Reading a minibinder interface on an archaeal peptidase A2 domain protein

The starting design is a helical, 63-residue minibinder set against a peptidase A2 domain-containing protein from a Candidatus Aenigmatarchaeota archaeon.

Starting binder: QDPNVKFLIKLLKMALVIFPLSENRERDIKSMIRRLKGFGNMSERQKRALIDQVKDTVMEVQQ

Target: MEIVKKAKISVNGKSEEIEAVIDTGADRTMVEEDILLRIGAIHMGNWKVQSMGEFKDVKPVYGVMIEVDGIGFPLTVFGGKKNLIGHDFLQLGKAIINEETGELKLTKSWIEM

Predicted starting complex, target first:
């Protein structure tokens, strides 16, 4: 059963709401690159991902605030072709996933000091 | 003031709280935050170098 959540992504006063799949198998969150560019997400660099030892896959990385159910974190995410909330966000929010109901609960928030 | 600077400060502050950092890395990040707060007083070359240093550091600590 696939868990889909609405997320707000924002940077510097611009935001968009997206629907993202909760993907516990993804180490890093991914957001569609055209959305990141539209809101002016900060290009942080490129991450080189080696696949099968023969080809380096290069993924652009952006800084953006991601908020789910009122709980948000500043994060670096891959720009790609889909919207996935990965292990990075879930760990920051200390997520509890109910496998029977498919529900997600976040138990920790970021408070900037 | 550059709005990207404010967001980069947020990323650096989160890194100080969440990641296990060496004393040297922690000191460097705090210095970067201090320099970012004075960003407007820098030359264009100094601004670019600082932004690059900050981005590299954030990418490195999150691997």
């Amino acid at each position: 059963m696939e868990i889909v959540k609405k997320a707000k992504i924002s940077v510097n006063g611009k935001s968009e709401e997206i629907e993202a799949v909760i993907d516990t198998g993804a180490d890093r969150t991914m957001v569609e690159e055209d959305i990141l560019l539209r809101i002016g997400a900060i290009h942080m660099g490129n991450w080189k991902v080696q696949s099968m030892g023969e080809f380096k896959d290069v993924k652009p990385v952006y800084g953006v605030m991601i908020e789910v159910d009122g709980i948000g974190f500043p994060l670096t995410v891959f720009g790609g072709k889909k919207n996935l909330i990965g292990h990075d966000f879930l760990q920051l929010g200390k997520a509890i996933i109910n496998e029977e109901t498919g529900e997600l609960k976040l138990t920790k928030s970021w408070i900037e000091m | 003031q550059d709005p990207n600077v404010k967001f980069l400060i947020k990323l650096l502050k989160m890194a100080l709280v969440i990641f296990p950092l060496s004393e040297n890395r922690e000191r460097d990040i705090k210095s970067m935050i201090r320099r970012l707060k004075g960003f407007g007083n820098m030359s264009e070359r100094q601004k670019r170098a600082l932004i690059d240093q900050v981005k590299d550091t954030v990418m490195e600590v999150q691997q």

The binder's first helix lies across a largely nonpolar target surface running from Ile42 and Met44 past Pro74 to Trp110. Its third helix and tail reach target Met44, Trp47, Thr76 and Arg28. All structures and outcomes here are computed, and none has been measured.

Each mutant is made from, and compared with, the template, the best design so far. Swaps are always in the binder, and the residues they touch are the target's.

1. Q: Pro3 rests on target Asn12, and Leu11 on Met44, Pro74 and Leu75. Following P3W/L11I, how does predicted binding compare with the template's?
A: It is worse. Trp3 finds no steady partner and Ile11 loses Met44. Isoleucine branches close to the backbone, which may shorten its reach, though either swap could be responsible.

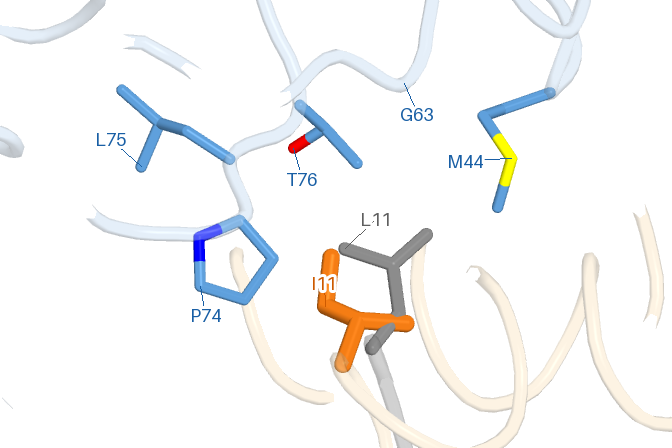
L11I near target Met44, Pro74 and Leu75, with the old side chain gray, the new one orange and target residues blue. In every panel, a dashed line is a polar contact in that particular model; the description keeps to bonds found in a majority of the models.

2. Q: Met59, in the third helix, lies against target Met44, Gly45 and Val61. Pairing a swap there with one at Leu11, is L11I/M59F predicted to be a stronger or weaker binder?
A: A far weaker one. Phe59 touches only Trp47, and Ile11 again misses Met44. Losing cover on that methionine from both helices plausibly hurts.

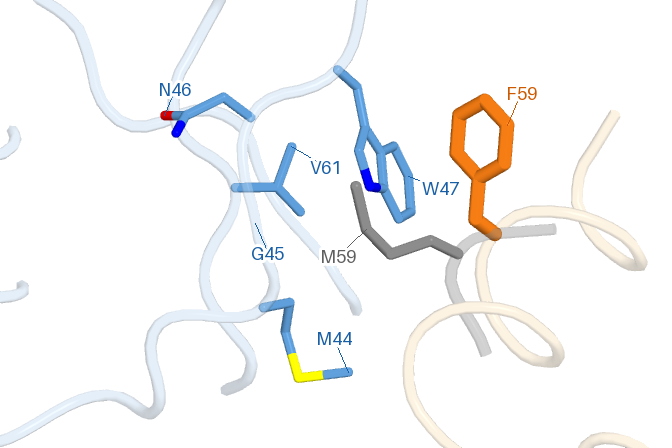
M59F beside target Met44, Gly45, Trp47 and Val61.

3. Q: Phe7 contacts target Val11, Ile42, Gly63, Val64, Met65 and Pro74, while Asn24, in the second helix, has no steady partner. How does F7L/N24R change predicted affinity?
A: It probably raises it, and this mutant becomes the template. Leu7 keeps all but Pro74, and binder Leu8 gains Ile42. A smaller side chain may let the helix settle, although Arg24, also without a steady partner, could help indirectly.

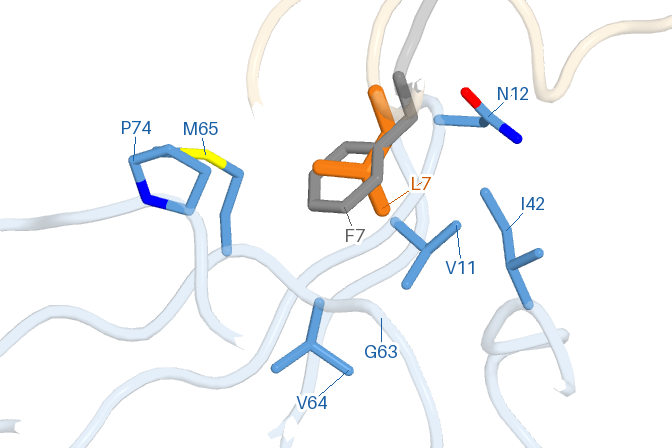
F7L among target Val11, Ile42, Val64, Met65 and Pro74.

4. Q: Leu7 now occupies that hydrophobic patch, and the terminal Gln63 leans on target Trp47. Is L7V/Q63R expected to be affinity-enhancing, affinity-reducing or affinity-neutral?
A: Affinity-reducing. Arg63 retains Trp47, but Val7 loses Val11 and Met65, suggesting that valine is too short to span the patch.

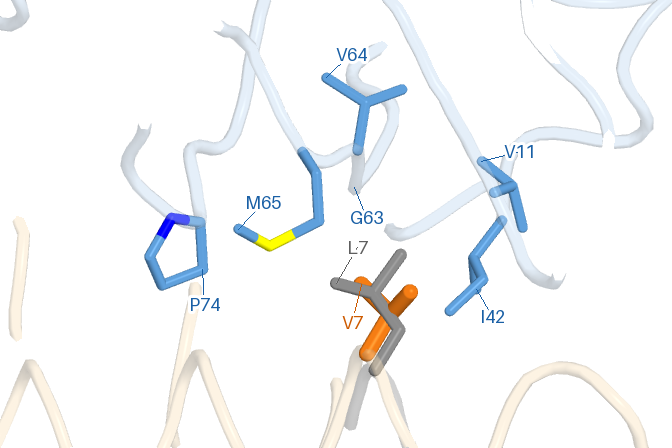
L7V with target Val11, Ile42, Val64 and Met65.

5. Q: Leu8 sits against target Ile42 and Met44, and Gln63 against Trp47. Would L8F/Q63I be predicted to bind any differently?
A: Yes, more weakly. Phe8 keeps both partners, while Ile63 trades Trp47 for a backbone hydrogen bond to Arg28. Binder Leu7 loses Val11 and Leu11 loses Met44, so the ring may be nudging the helix aside.

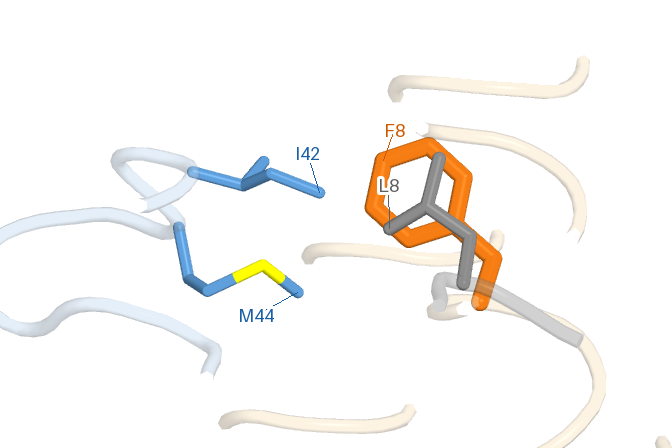
L8F next to target Ile42 and Met44.

6. Q: Leu7 reaches from target Val11 to Met65, and Leu11, a turn along, from Met44 to Leu75. How does modelled binding compare after L7H/L11Y?
A: It is far worse. His7 gains Pro74 but drops Val11 and Met65, and Tyr11 drops Met44. Rigid rings bearing polar groups seem ill suited to this greasy surface.

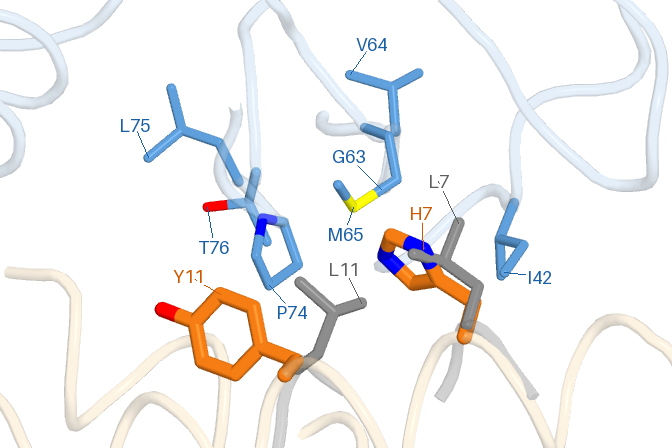
L7H/L11Y facing target Ile42, Val64, Met65, Pro74 and Leu75.

7. Q: Leu11 touches target Met44, Pro74 and Leu75; Gln62 hydrogen-bonds to Arg28 and Thr76 and lies against Trp47. Is L11Y/Q62Y a stronger or weaker binder in the model?
A: A far weaker one, with no dependable placement on the target. Tyrosine may crowd either site, but there are no reliable contacts to check.

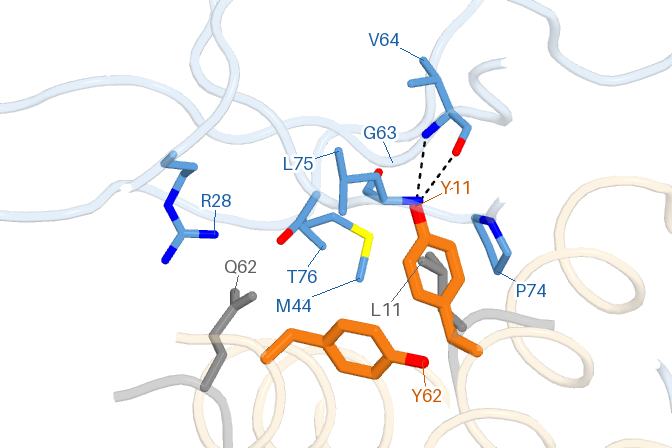
L11Y/Q62Y with target Arg28, Met44, Pro74 and Thr76.

8. Q: Met14 nestles among target Phe73, Pro74, Leu92 and Trp110, while Lys55 touches Met44 and hydrogen-bonds to the His43 backbone. What does M14H/K55N do to computed affinity?
A: It probably lowers it sharply, and the binder shifts position. His14 loses Phe73; Asn55 gains Val61 but loses the hydrogen bond. A polar ring among nonpolar neighbours and a shortened donor could both contribute.

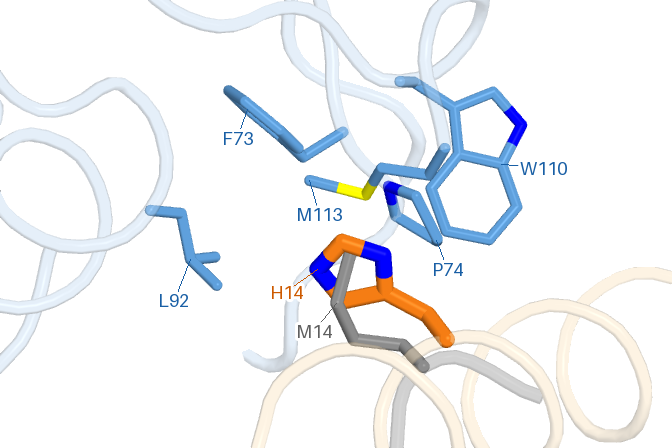
M14H amid target Phe73, Pro74, Leu92 and Trp110.

9. Q: Asn4 hydrogen-bonds to target Asn12, Leu7 and Leu11 cover the hydrophobic patch, and Leu16 touches Met113. Is N4Q/L7F/L11P/L16F predicted to enhance affinity, reduce it or be neutral?
A: It greatly reduces it, leaving the binder's position uncertain. Proline lacks the backbone amide hydrogen that a helix needs, making Pro11 the likeliest suspect of the four.

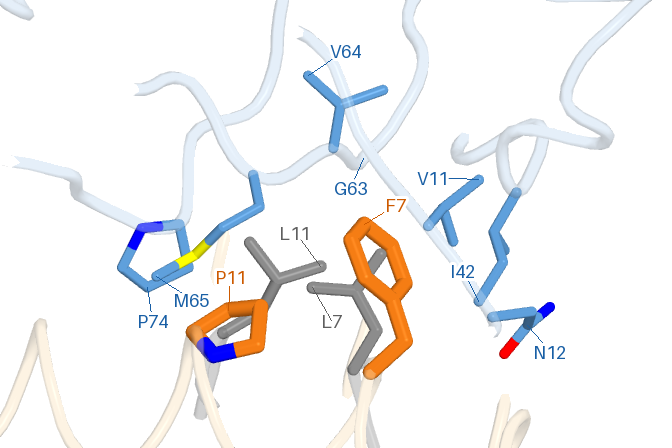
L7F/L11P near target Val11, Ile42, Met65 and Pro74.

10. Q: Pro3 touches target Asn12 and bonds to it through the backbone; Leu8 covers Ile42 and Met44. Would P3E/L8A alter predicted binding?
A: Yes, it is much weaker. Glu3 keeps the touch without the bond, and Ala8 has no lasting contact. A lone methyl group probably cannot replace leucine's hydrophobic cover.

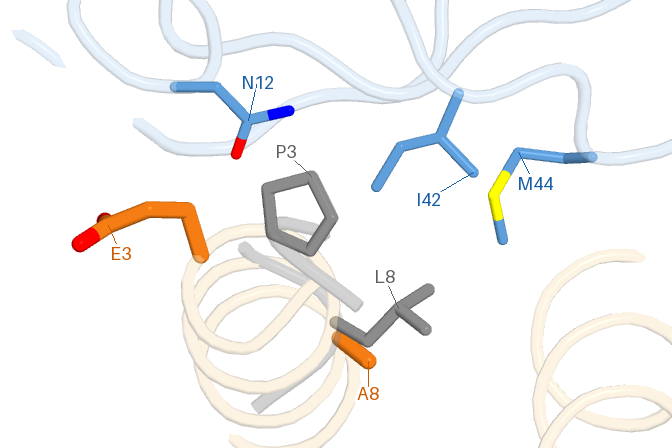
P3E/L8A beside target Asn12, Ile42 and Met44.

11. Q: Leu7 lies between target Val11, Ile42 and Met65, and Met59 along Met44, Gly45 and Val61. Following L7F/M59Q, how does computed binding compare?
A: It is worse. Phe7 regains Pro74 but loses Val11, and Gln59 meets only Trp47. This fits a preference for leucine at 7, though the more polar residue at 59 may also cost something.

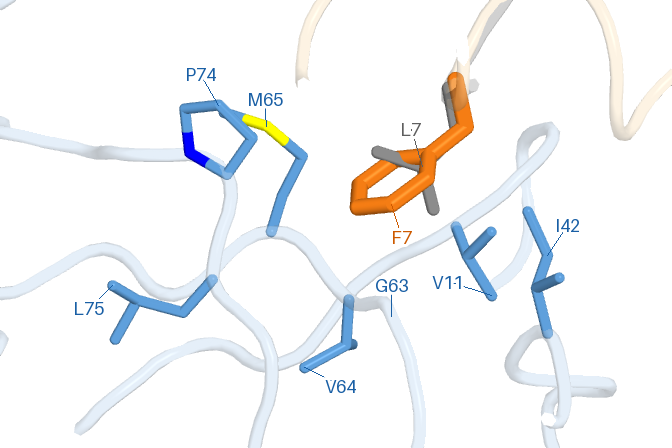
L7F among target Val11, Ile42, Met65 and Pro74.

12. Q: Asn4 bonds to target Asn12 and touches Ile42, while Lys10 lies against Pro74 and Glu112. Is N4D/K10M expected to be a stronger or weaker binder?
A: A stronger one, and it becomes the template. Asp4 touches Val11 and Asn12, bonding to the latter's backbone, and Met10 contacts Met65, Pro74 and Trp110. Methionine plausibly extends the hydrophobic face, though the swaps' shares cannot be separated.

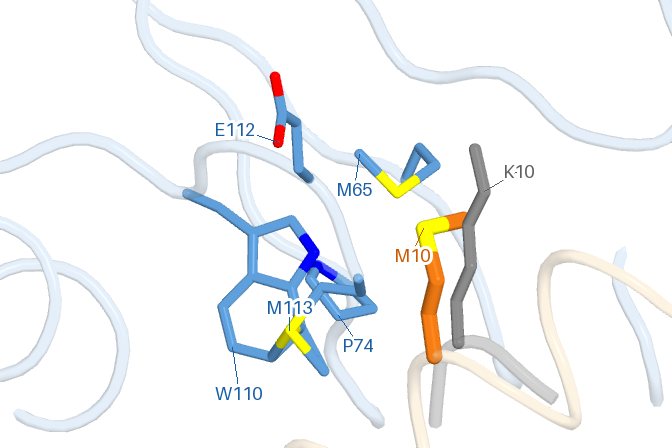
K10M with target Met65, Pro74, Trp110 and Glu112.

13. Q: Asp2 only grazes target Asn12, and Leu8 rests on Ile42 and Met44. How does D2N/L8W change modelled affinity?
A: It probably lowers it steeply, and no convincing complex emerges. Since Asp2 has so little contact, tryptophan's bulk is the likelier cause.

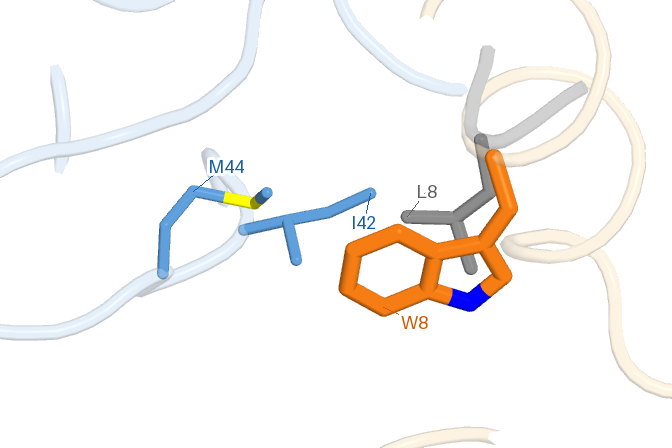
L8W by target Ile42 and Met44.

14. Q: Met14 contacts target Phe73, Pro74, Leu92 and Trp110, Val17 has no steady partner, Ile18 touches Leu92, and Gln62 bonds to Arg28 and Thr76. Is M14L/V17K/I18S/Q62E predicted to be affinity-enhancing, affinity-reducing or affinity-neutral?
A: Affinity-enhancing, so it is the new template. Leu14 keeps all but Phe73, Lys17 hydrogen-bonds to the Met113 backbone, and Ser18 just brushes Leu92 and Met113. Glu62 forms a salt bridge with Arg28 and still bonds to Thr76. The new polar pairings may explain the gain, but none is tested alone.

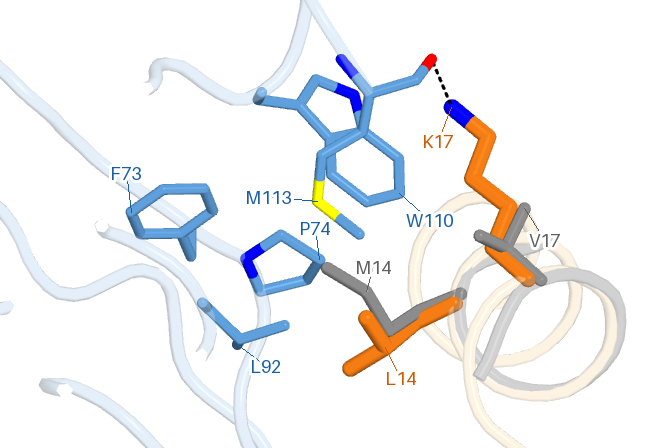
M14L/V17K near target Pro74, Leu92, Trp110 and Met113.

15. Q: Leu14 touches target Pro74, Leu92 and Trp110, Lys17 bonds to Met113, Glu62 pairs with Arg28, and Gln63 leans on Trp47. Would L14I/K17I/E62K/Q63N be expected to bind differently?
A: Yes, far more weakly. Ile14 keeps its partners, but Ile17 loses the hydrogen bond and Asn63 makes only glancing contact. Lys62 puts a positive charge beside Arg28, so repulsion likely contributes.

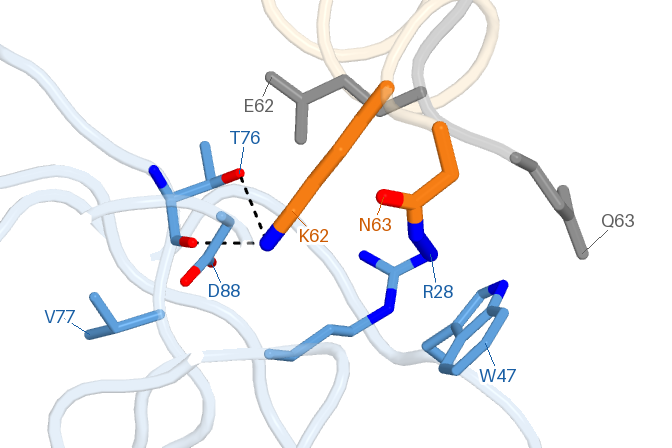
E62K/Q63N beside target Arg28, Trp47 and Thr76.

16. Q: Leu11 contacts target Met44, Pro74 and Leu75, and Lys13 lies on Trp110. After L11M/K13M, how does predicted binding compare?
A: It is comparable, and the template stays. Met11 keeps Met44 and exchanges the other two for Gly63, while Met13 still touches Trp110. Flexible methionine apparently stands in for both leucine and lysine's nonpolar stem.

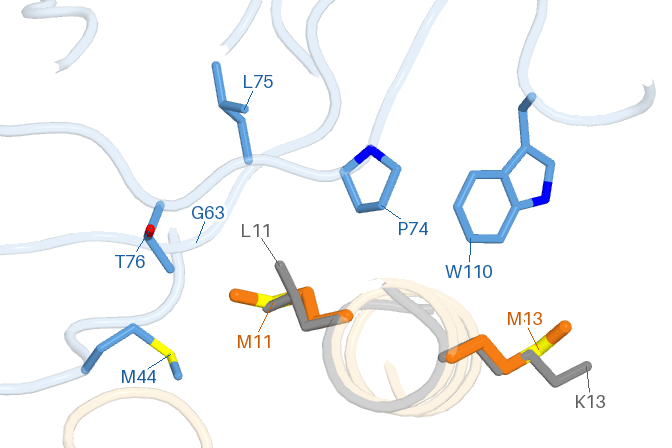
L11M/K13M with target Met44, Gly63, Pro74 and Trp110.

17. Q: Leu8 now touches only target Ile42, and Leu11 still spans Met44, Pro74 and Leu75. Does the model make L8G/L11S a stronger or weaker binder?
A: A far weaker one, with no trustworthy binding arrangement. Both swaps strip away hydrophobic surface, and glycine may also loosen the helix.

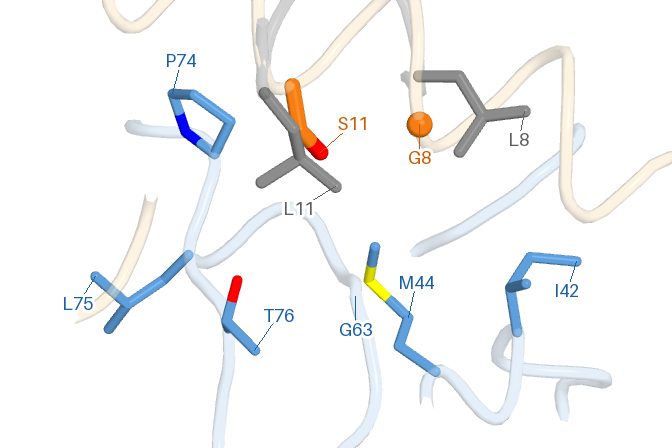
L8G/L11S facing target Ile42, Met44, Pro74 and Leu75.

18. Q: Leu7 contacts target Val11, Ile42, Val64, Met65 and Pro74, and Leu14 contacts Pro74, Leu92 and Trp110. How does L7H/L14M change predicted affinity?
A: It probably lowers it greatly, and the binder cannot be placed with confidence. Earlier templates accommodate Met14, so suspicion falls on polar His7, as in mutant 6.

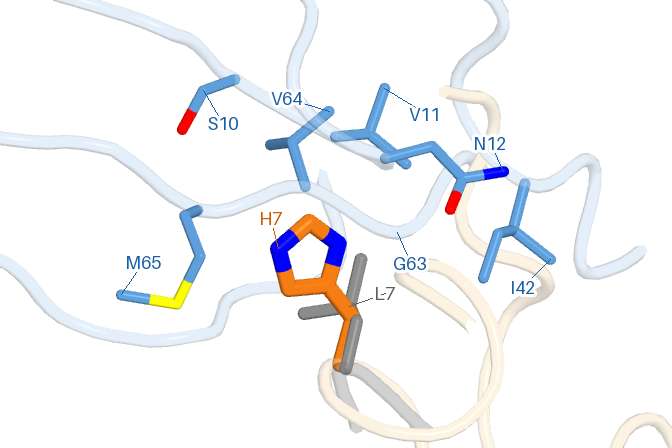
L7H, drawn in the template's pose, with target Val11, Ile42, Val64 and Met65.

The best design is mutant 14, which carries F7L/N24R, N4D/K10M and M14L/V17K/I18S/Q62E. It is predicted to bind far better than the starting design, with a confidently modelled interface.

Final binder: QDPDVKLLIMLLKLALKSFPLSERRERDIKSMIRRLKGFGNMSERQKRALIDQVKDTVMEVEQ

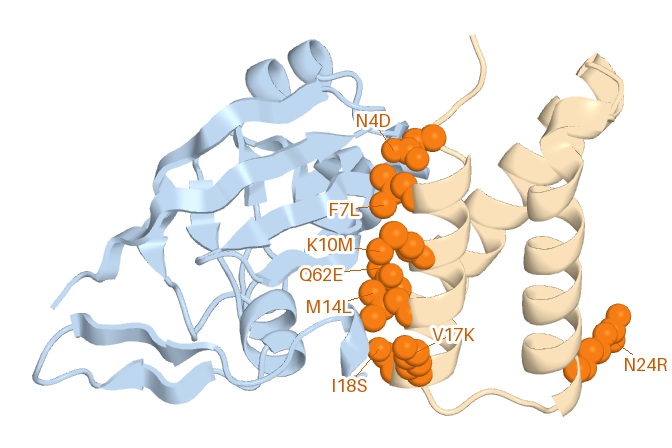
The final complex, with the target pale blue, the binder pale orange and side chains that differ from the start as orange spheres.

The predictions favor a first helix with medium-sized nonpolar side chains: leucine at binder positions 7 and 8 around target Ile42, methionine at 10, leucine or methionine at 11 against Met44, and leucine or perhaps methionine at 14 against Pro74, Leu92 and Trp110. From the third helix, they favor Met59 covering target Met44.

Around this core, the favored design places polar partners: Asp4, Lys17 and Lys55 bond to the target backbone at Asn12, Met113 and His43, and acidic Glu62 meets Arg28. Because swaps always come in groups, each preference is an inference. The predictions argue against rings or undersized side chains at 7, 8 and 11, isoleucine or proline at 11, histidine at 14, and a positive charge at 62.